# Mutating a minibinder against a Clostridium winged helix-turn-helix domain

The binder covered a patch of helix and loop on a winged helix-turn-helix domain-containing protein from Clostridium. This surface mixes charged side chains, aliphatic groups and aromatic rings, and the 78-residue minibinder faced it mainly with helices 1 and 2.

Target sequence: MEAVIRRINAQDEELKLSFEDILIDTTCFKVWVGGKDIELTSKEFEILKIFIENKGRILTREIILNQLWGYDFYGDARVIDTHIKNLRCKLKIDYIKTIRGVGYKLEK

Starting binder sequence: SDPEDEEIIRLFYELLRRLYDKLKDLIRNGDPNDPKVIAEKRRLRKRAERAYREVRRAYPGHDLSEIDELYNAMMRLQ

Folding the sequences together gives this model.
Amino acid sequence: MEAVIRRINAQDEELKLSFEDILIDTTCFKVWVGGKDIELTSKEFEILKIFIENKGRILTREIILNQLWGYDFYGDARVIDTHIKNLRCKLKIDYIKTIRGVGYKLEK
Amino acid sequence: SDPEDEEIIRLFYELLRRLYDKLKDLIRNGDPNDPKVIAEKRRLRKRAERAYREVRRAYPGHDLSEIDELYNAMMRLQ
């Protein structure tokens, strides 16, 4: 029993990601900022996860689109801008920087 | 170069590669006069062009020669 629980807990710890005061749990789609629980939509959570996995790197609209919808996306790439706006508003952070004409970057 | 930047650049390459392969398939197997085939070819080219523009702007100091070659090959397709 304990060996099974230890493996499960180790796996769960690998699925928790953080950046500064942001913590996410990818198994249950939970997000905290400064210890406060924040409710995100599924797409907002996935975008935040992508940023934390790639902190300090420029993520363009097309890369974010590819990660969320693949190459079968038929809509307007500017939908990414709307999700970023909503995510910033909900998290009340300034860590997601706009790189004009290129995309976005997670950095302090 | 930074190993993390190389990972993102590989994602761009994989995206462009998928778009290129789909475009080649459409050209070889699609009816060139079918409006749906014409529209899909245009969509694939526009996504590739956008992705290429983005990686060039985002990573201007990196070796993008493989991406350049792939994009140029894609743009030469009929």
């Amino acid at each position: 029993m304990e060996a099974v629980i230890r493996r499960i807990n180790a796996q769960d710890e690998e699925l928790k990601l953080s950046f500064e005061d942001i913590l996410i749990d990818t198994t249950c789609f939970k997000v905290w900022v400064g210890g406060k629980d924040i409710e995100l939509t599924s797409k907002e959570f996935e975008i935040l996860k992508i940023f934390i996995e790639n902190k300090g790197r420029i993520l363009t609209r097309e890369i974010i689109l590819n990660q969320l919808w693949g190459y079968d996306f038929y809509g307007d790439a500017r939908v990414i801008d709307t999700h970023i706006k909503n995510l910033r508003c909900k998290l009340k952070i300034d860590y997601i920087k706009t790189i004009r004409g290129v995309g976005y970057k997670l950095e302090k | 170069s930074d190993p993390e930047d190389e990972e993102i650049i590989r994602l761009f390459y994989e995206l462009l590669r998928r778009l290129y392969d789909k475009l080649k398939d459409l050209i070889r197997n699609g009816d060139p006069n079918d409006p749906k085939v014409i529209a899909e070819k245009r969509r694939l080219r526009k996504r590739a062009e956008r992705a290429y523009r983005e990686v060039r702007r985002a990573y201007p100091g990196h070796d993008l020669s493989e991406i350049d070659e792939l994009y140029n090959a894609m743009m030469r397709l009929q």

Every structure and binding effect described here was predicted by computation, not measured. Mutations always refer to the binder. Each design was built from and compared with the current lead, initially the starting sequence.

## 1. D5L+E7Q+A51K

D5L+E7Q+A51K was predicted to bind worse and was dropped. On helix 1, binder E7 had formed a salt bridge with target R57, which D5 only grazed. On helix 2, A51 had rested against target E62. Removing acids near an arginine or crowding the alanine site could have hurt, but the variant could not be placed reliably.

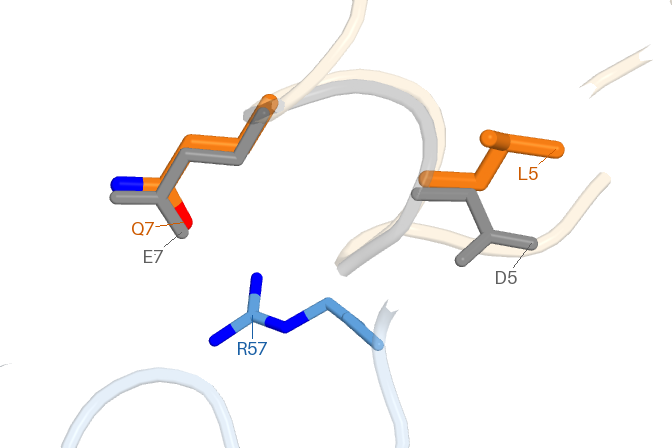
E7Q and D5L near target R57, overlaid on the earlier pose, with old side chains gray, new ones orange and target residues blue. In every panel, a dashed line is a polar contact in that particular model; some don't hold up in repeat predictions, and the text doesn't count them.

## 2. E40L

E40L reduced predicted binding, so the lead stayed. Binder E40, on helix 2, had hydrogen-bonded to target Y74. Leucine cannot make that bond, a plausible cause, although its own position was uncertain.

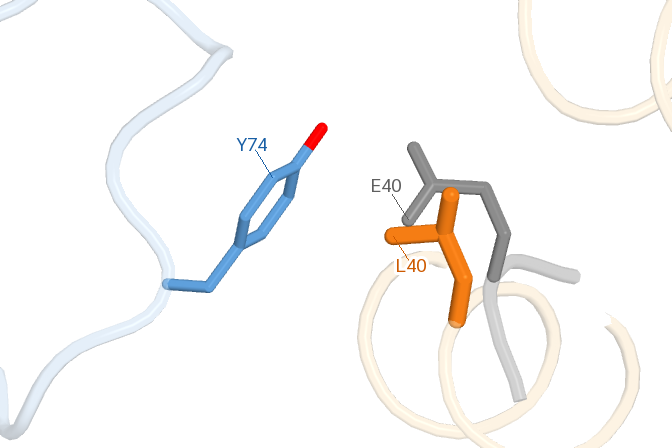
E40L with target Y74.

## 3. D5Q+A58W+Y59L

D5Q+A58W+Y59L was expected to be a weaker binder and was set aside. Binder D5 had been marginal, but A58, at the end of helix 2, had touched target I58, and loop residue Y59 had hydrogen-bonded to that residue's backbone. No dependable pose emerged; tryptophan's bulk and the loss of tyrosine were both suspects.

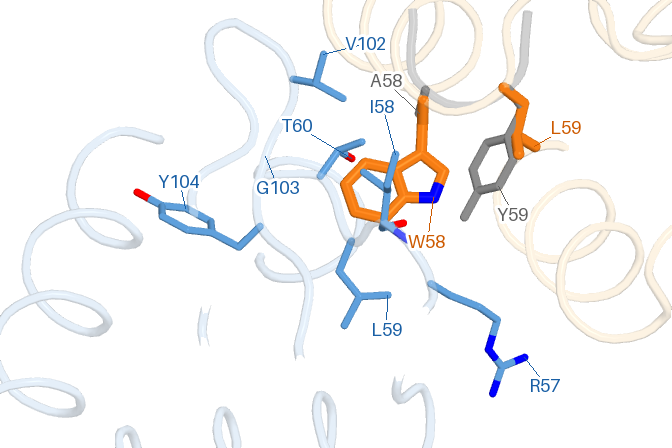
A58W and Y59L overlaid on the earlier pose, with target R57 to T60 and V102 to Y104.

## 4. L11M+A48S

L11M+A48S improved predicted binding and became the current lead. Binder L11, on helix 1, had hardly reached target I63 and Q67, whereas the longer, flexible methionine settled against both. Position 48 made no steady target contact either way, so methionine was the likelier contributor, though it was not tested alone.

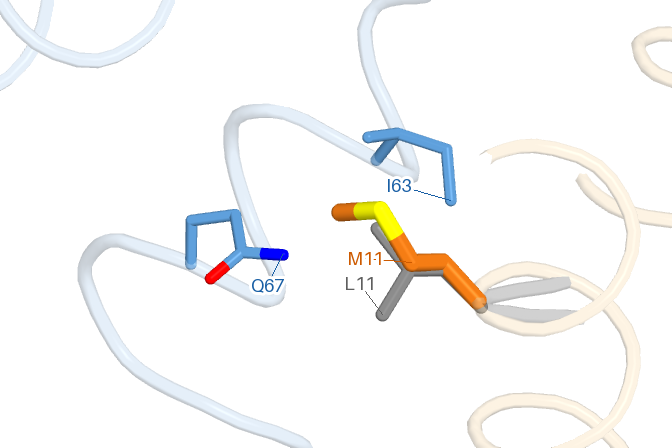
L11M with target I63 and Q67.

## 5. R57A

With R57A, predicted binding was essentially unchanged, and the lead was kept. The binder's R57, on helix 2, had hydrogen-bonded to the backbone of target G101, while alanine merely brushed target V102. That bond was apparently dispensable.

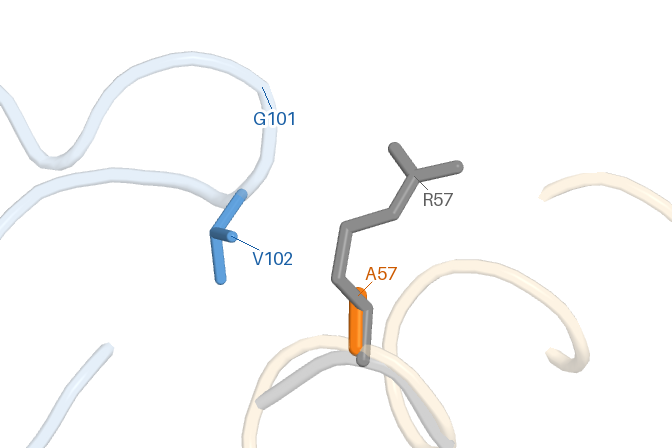
Binder mutation R57A with target G101 and V102.

## 6. R18F+R43F

R18F+R43F was predicted to bind much worse and was discarded. Binder R18, on helix 1, had lain against target Y71. R43, on helix 2, had hydrogen-bonded to the backbone of target Y71 and F73 and touched Y74. Phenylalanine offers no side-chain hydrogen bonds, but with the pose uncertain, neither mutation could be singled out.

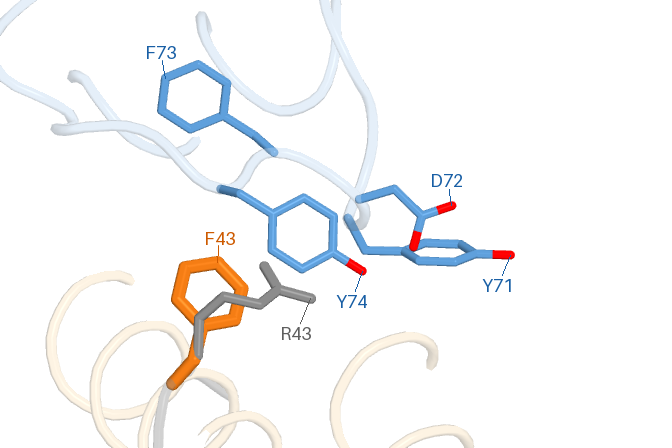
R43F overlaid on the earlier pose, with target Y71, D72, F73 and Y74.

## 7. L15I+E40D+R50M

Predicted binding fell sharply with L15I+E40D+R50M, which was not kept. Binder L15, on helix 1, had contacted target E62 and N66, and E40 had touched target Y74. R50, on helix 2, had formed a salt bridge with target E62. The mutations altered branching, shortened an acid and removed a charge, and left no trustworthy pose to separate those effects.

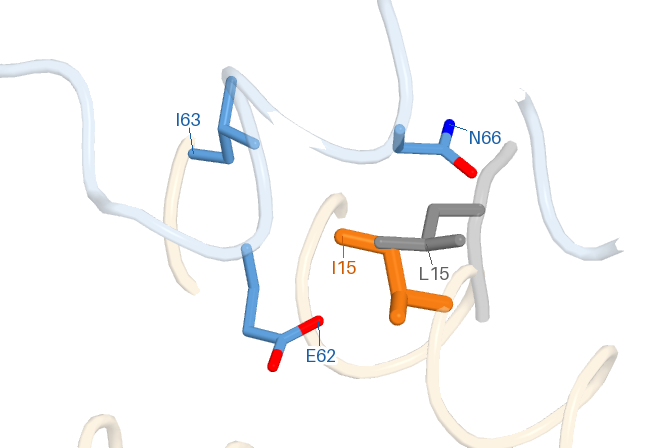
L15I with target E62, I63 and N66.

## 8. D5E+K22R+R43F

D5E+K22R+R43F left predicted binding about the same and did not replace the lead. Binder E5 touched target R57 without the salt bridge D5 had in the lead, and position 22, on helix 1, stayed against target Y71. F43 traded arginine's backbone bonds for contact with target F73 and Y74, while binder R47 gained contact with target Y71. Aromatic packing may have offset the lost bonds.

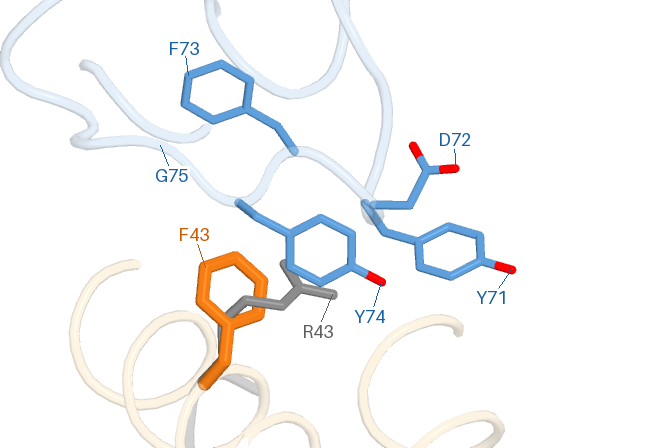
R43F with target Y71 through G75.

## 9. E4G+R18K

E4G+R18K was expected to be a much stronger binder and took over as the current lead. Binder E4, early in helix 1, had formed a salt bridge with target R57, which glycine scarcely touched. K18 made less contact with target Y71 than arginine had, and binder A58 loosened from target I58. These losses did not explain the gain.

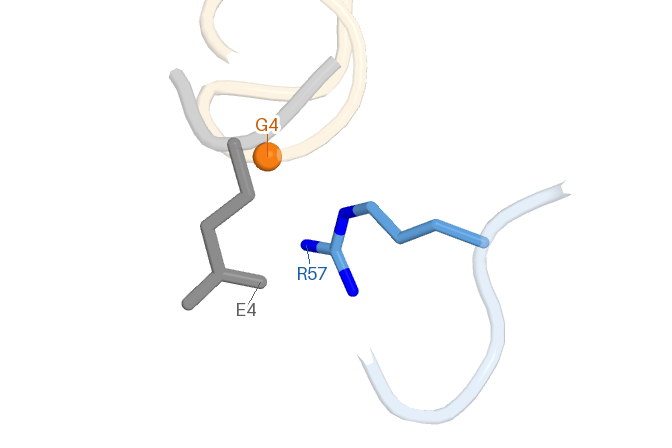
E4G with target R57.

## 10. M11L+R43F

M11L+R43F greatly reduced predicted binding, and the lead stood. Back as leucine, binder position 11 nearly lost touch with target I63 and Q67. F43 again exchanged backbone bonds for contact with target F73 and Y74, and binder R47 added contacts with target E62 and Y71. Since R43F had been tolerated in design 8, losing methionine seemed the likelier cause, though the backgrounds differed.

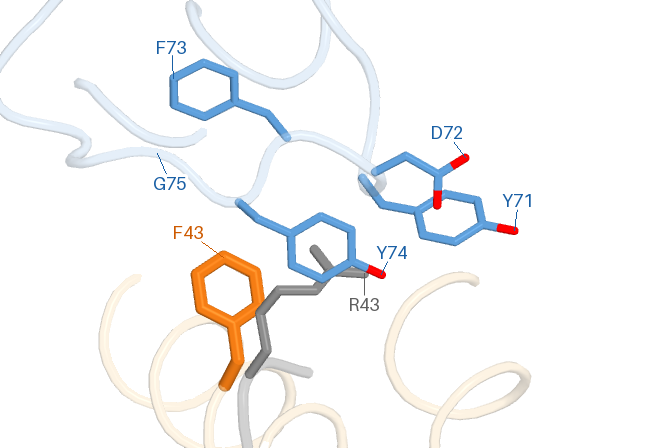
R43F beside target Y71, D72, F73, Y74 and G75.

## 11. R43F+R50A

R43F+R50A was predicted to bind far worse and was dropped. It removed both binder R43's bonds to the target's Y71 and F73 backbone and binder R50's salt bridge with target E62. Losing two polar anchors together may have been too much, although the new arrangement could not be established.

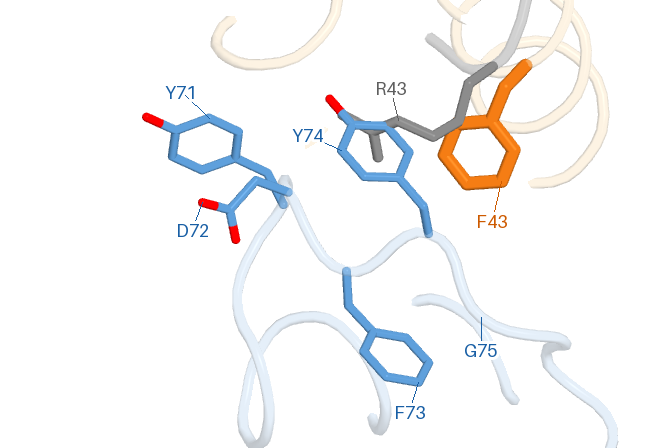
R43F with the target loop from Y71 to G75.

## 12. R43L+R50S

Predicted binding was much reduced for R43L+R50S, leaving the lead in place. Binder L43 still touched target Y74 but made no backbone bonds. S50 hydrogen-bonded to target E62, yet a neutral hydroxyl was probably a poor substitute for a salt bridge. Either loss could have contributed.

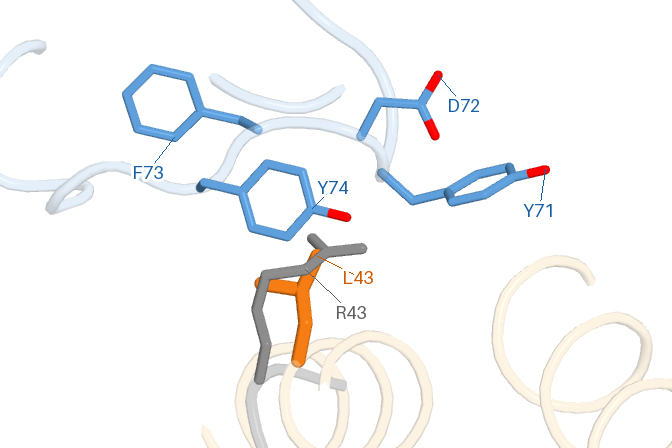
R43L with target Y71, D72, F73 and Y74.

## 13. R50D+A58Y

R50D+A58Y was expected to be a far weaker binder and was not carried forward. Binder D50 put a negative charge beside target E62, presumably turning attraction into repulsion. Y58 reached target V102, which alanine had only skimmed. Binder L15 and A51 both lost contact with E62, and I8 shifted from target N54 to L59, suggesting a disturbed fit.

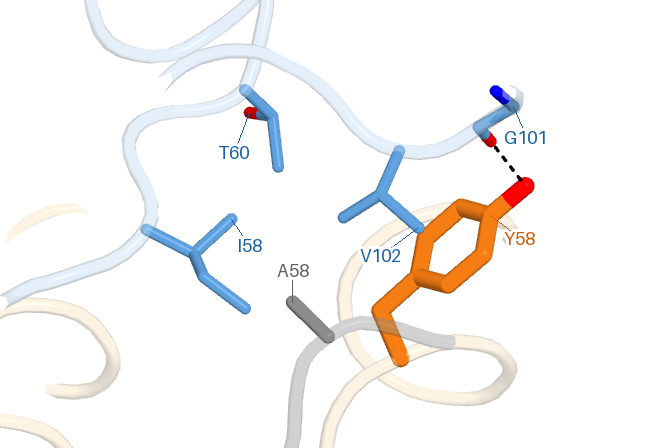
A58Y with target I58, T60, G101 and V102.

## 14. M11L+A58L

M11L+A58L cut predicted binding substantially and was set aside. Binder L11 kept target I63 but lost Q67. L58 pressed against target I58 and V102, while binder E54 and Y59 lost their hydrogen bonds to the backbone of target E62 and I58, respectively. Extra bulk may have displaced these neighbors, though the methionine loss confounded that reading.

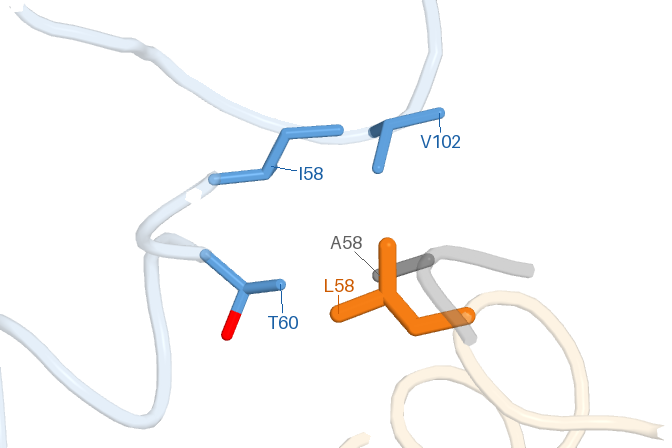
A58L with target I58, T60 and V102.

## 15. F12H

F12H was predicted to bind better and became the current lead. On helix 1, histidine preserved phenylalanine's contact with target T60 and I63 and added a hydrogen bond to T60, which binder E54 gave up. Binder I8 also gained contact with target L59, and R47 with target Y71. A polar ring seemed to suit a site where a hydroxyl adjoins a hydrophobic side chain.

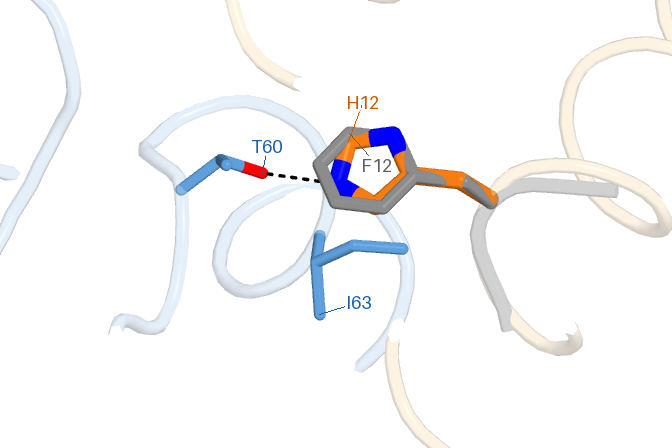
F12H with target T60 and I63.

## 16. I8T+E54A

With I8T+E54A, predicted binding dropped steeply, so the lead was retained. Binder I8, on helix 1, had contacted target N54, R57 and L59, whereas threonine only grazed target R57 and I58. E54, on helix 2, had lain along target T60 to E62 and hydrogen-bonded to the R61 and E62 backbone; alanine kept just the T60 contact. Both smaller side chains gave up interactions that plausibly mattered.

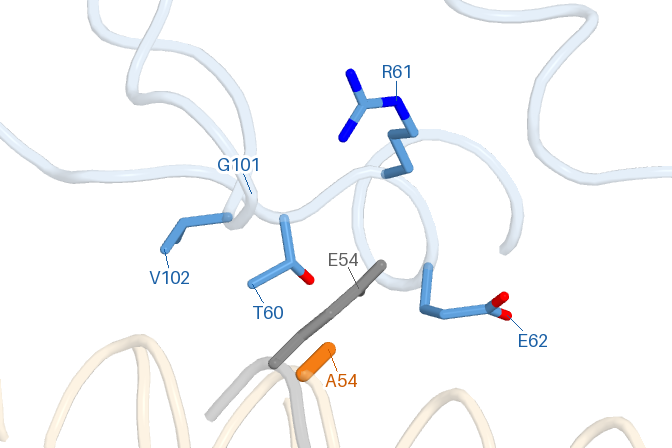
E54A with target T60, R61, E62, G101 and V102.

## 17. R47I+R53L+R57K

R47I+R53L+R57K was predicted to bind much worse and was discarded. Binder R47, on helix 2, had joined a salt bridge with target E62 to backbone bonds with target G70 and Y71. Isoleucine made none of these, and binder E54 now sat close to the like-charged E62. Position 53 had no steady target contact, and binder K57 still touched target V102, making R47I the main suspect.

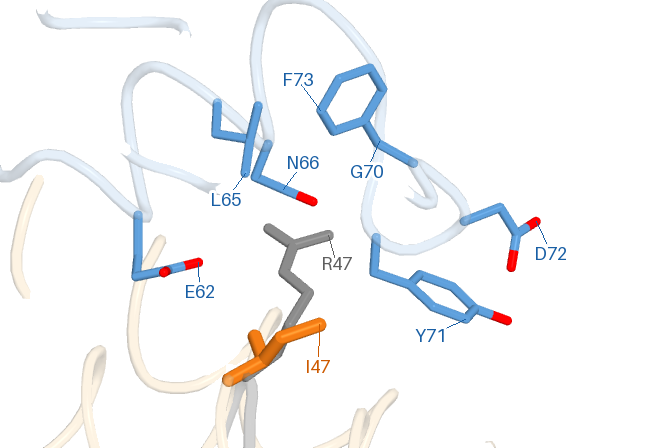
R47I with target E62, L65, N66 and G70 through F73.

## 18. L19R+E40R+R43F

L19R+E40R+R43F improved predicted binding and became the current lead. Binder L19, on helix 1, had only brushed target Y71, but arginine bonded to its backbone and formed a salt bridge with target E62. R40 swapped glutamate's bond to target Y74 for a salt bridge and backbone bond with target D72. F43 lay against target D72, F73 and Y74, and binder R47 took over the F73 backbone bond. The new arginines may have supplied polar contacts that phenylalanine lacks, but no mutation was isolated.

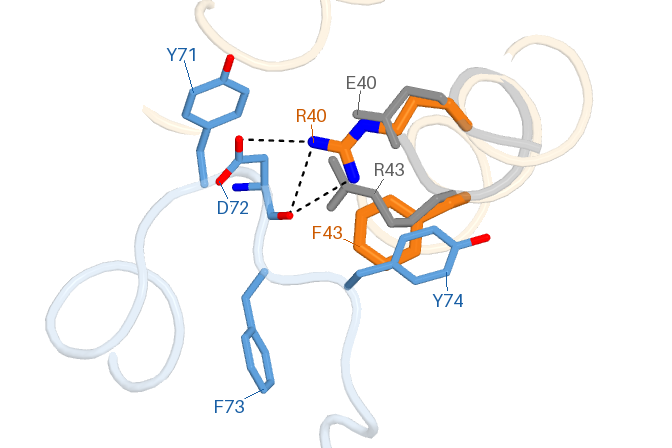
R43F and E40R with target Y71, D72, F73 and Y74.

## What this target wants from a binder

Design 18 was the best overall, carrying E4G+L11M+F12H+R18K+L19R+E40R+R43F+A48S. It had a confidently modelled interface and was predicted to bind far better than the start.

Final binder sequence: SDPGDEEIIRMHYELLRKRYDKLKDLIRNGDPNDPKVIARKRFLRKRSERAYREVRRAYPGHDLSEIDELYNAMMRLQ

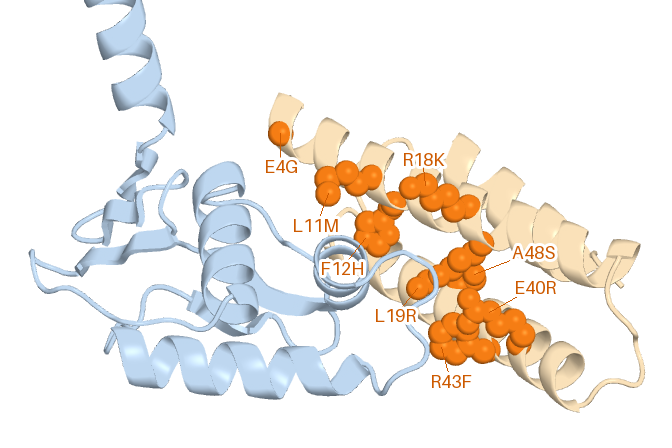
The final complex, with the target pale blue, the binder pale orange and side chains that differ from the start as orange spheres.

The predictions favored positive charge around target E62 and D72, supplied by binder R19, R47, R50 and R40. Every replacement at binder 47 or 50 came in a design predicted to bind much worse, though always with other mutations. Binder position 43 accepted arginine or, depending on the accompanying changes, phenylalanine against the target's aromatic loop.

On helix 1, they favored histidine at 12 for target T60 and I63, the only gain traced to a single mutation. Less directly, they supported methionine at 11 for target I63 and Q67, and isoleucine at 8 for target L59. On helix 2, they supported keeping E54 to bond with the target backbone. Binder G4 and K18 helped as a pair for unclear reasons, while the binder's R57 appeared expendable.

The changes the predictions argued against were leucine at binder 40 and, with less certainty, an acid or neutral residue at 50, loss of arginine at 47, and bulky side chains at 58.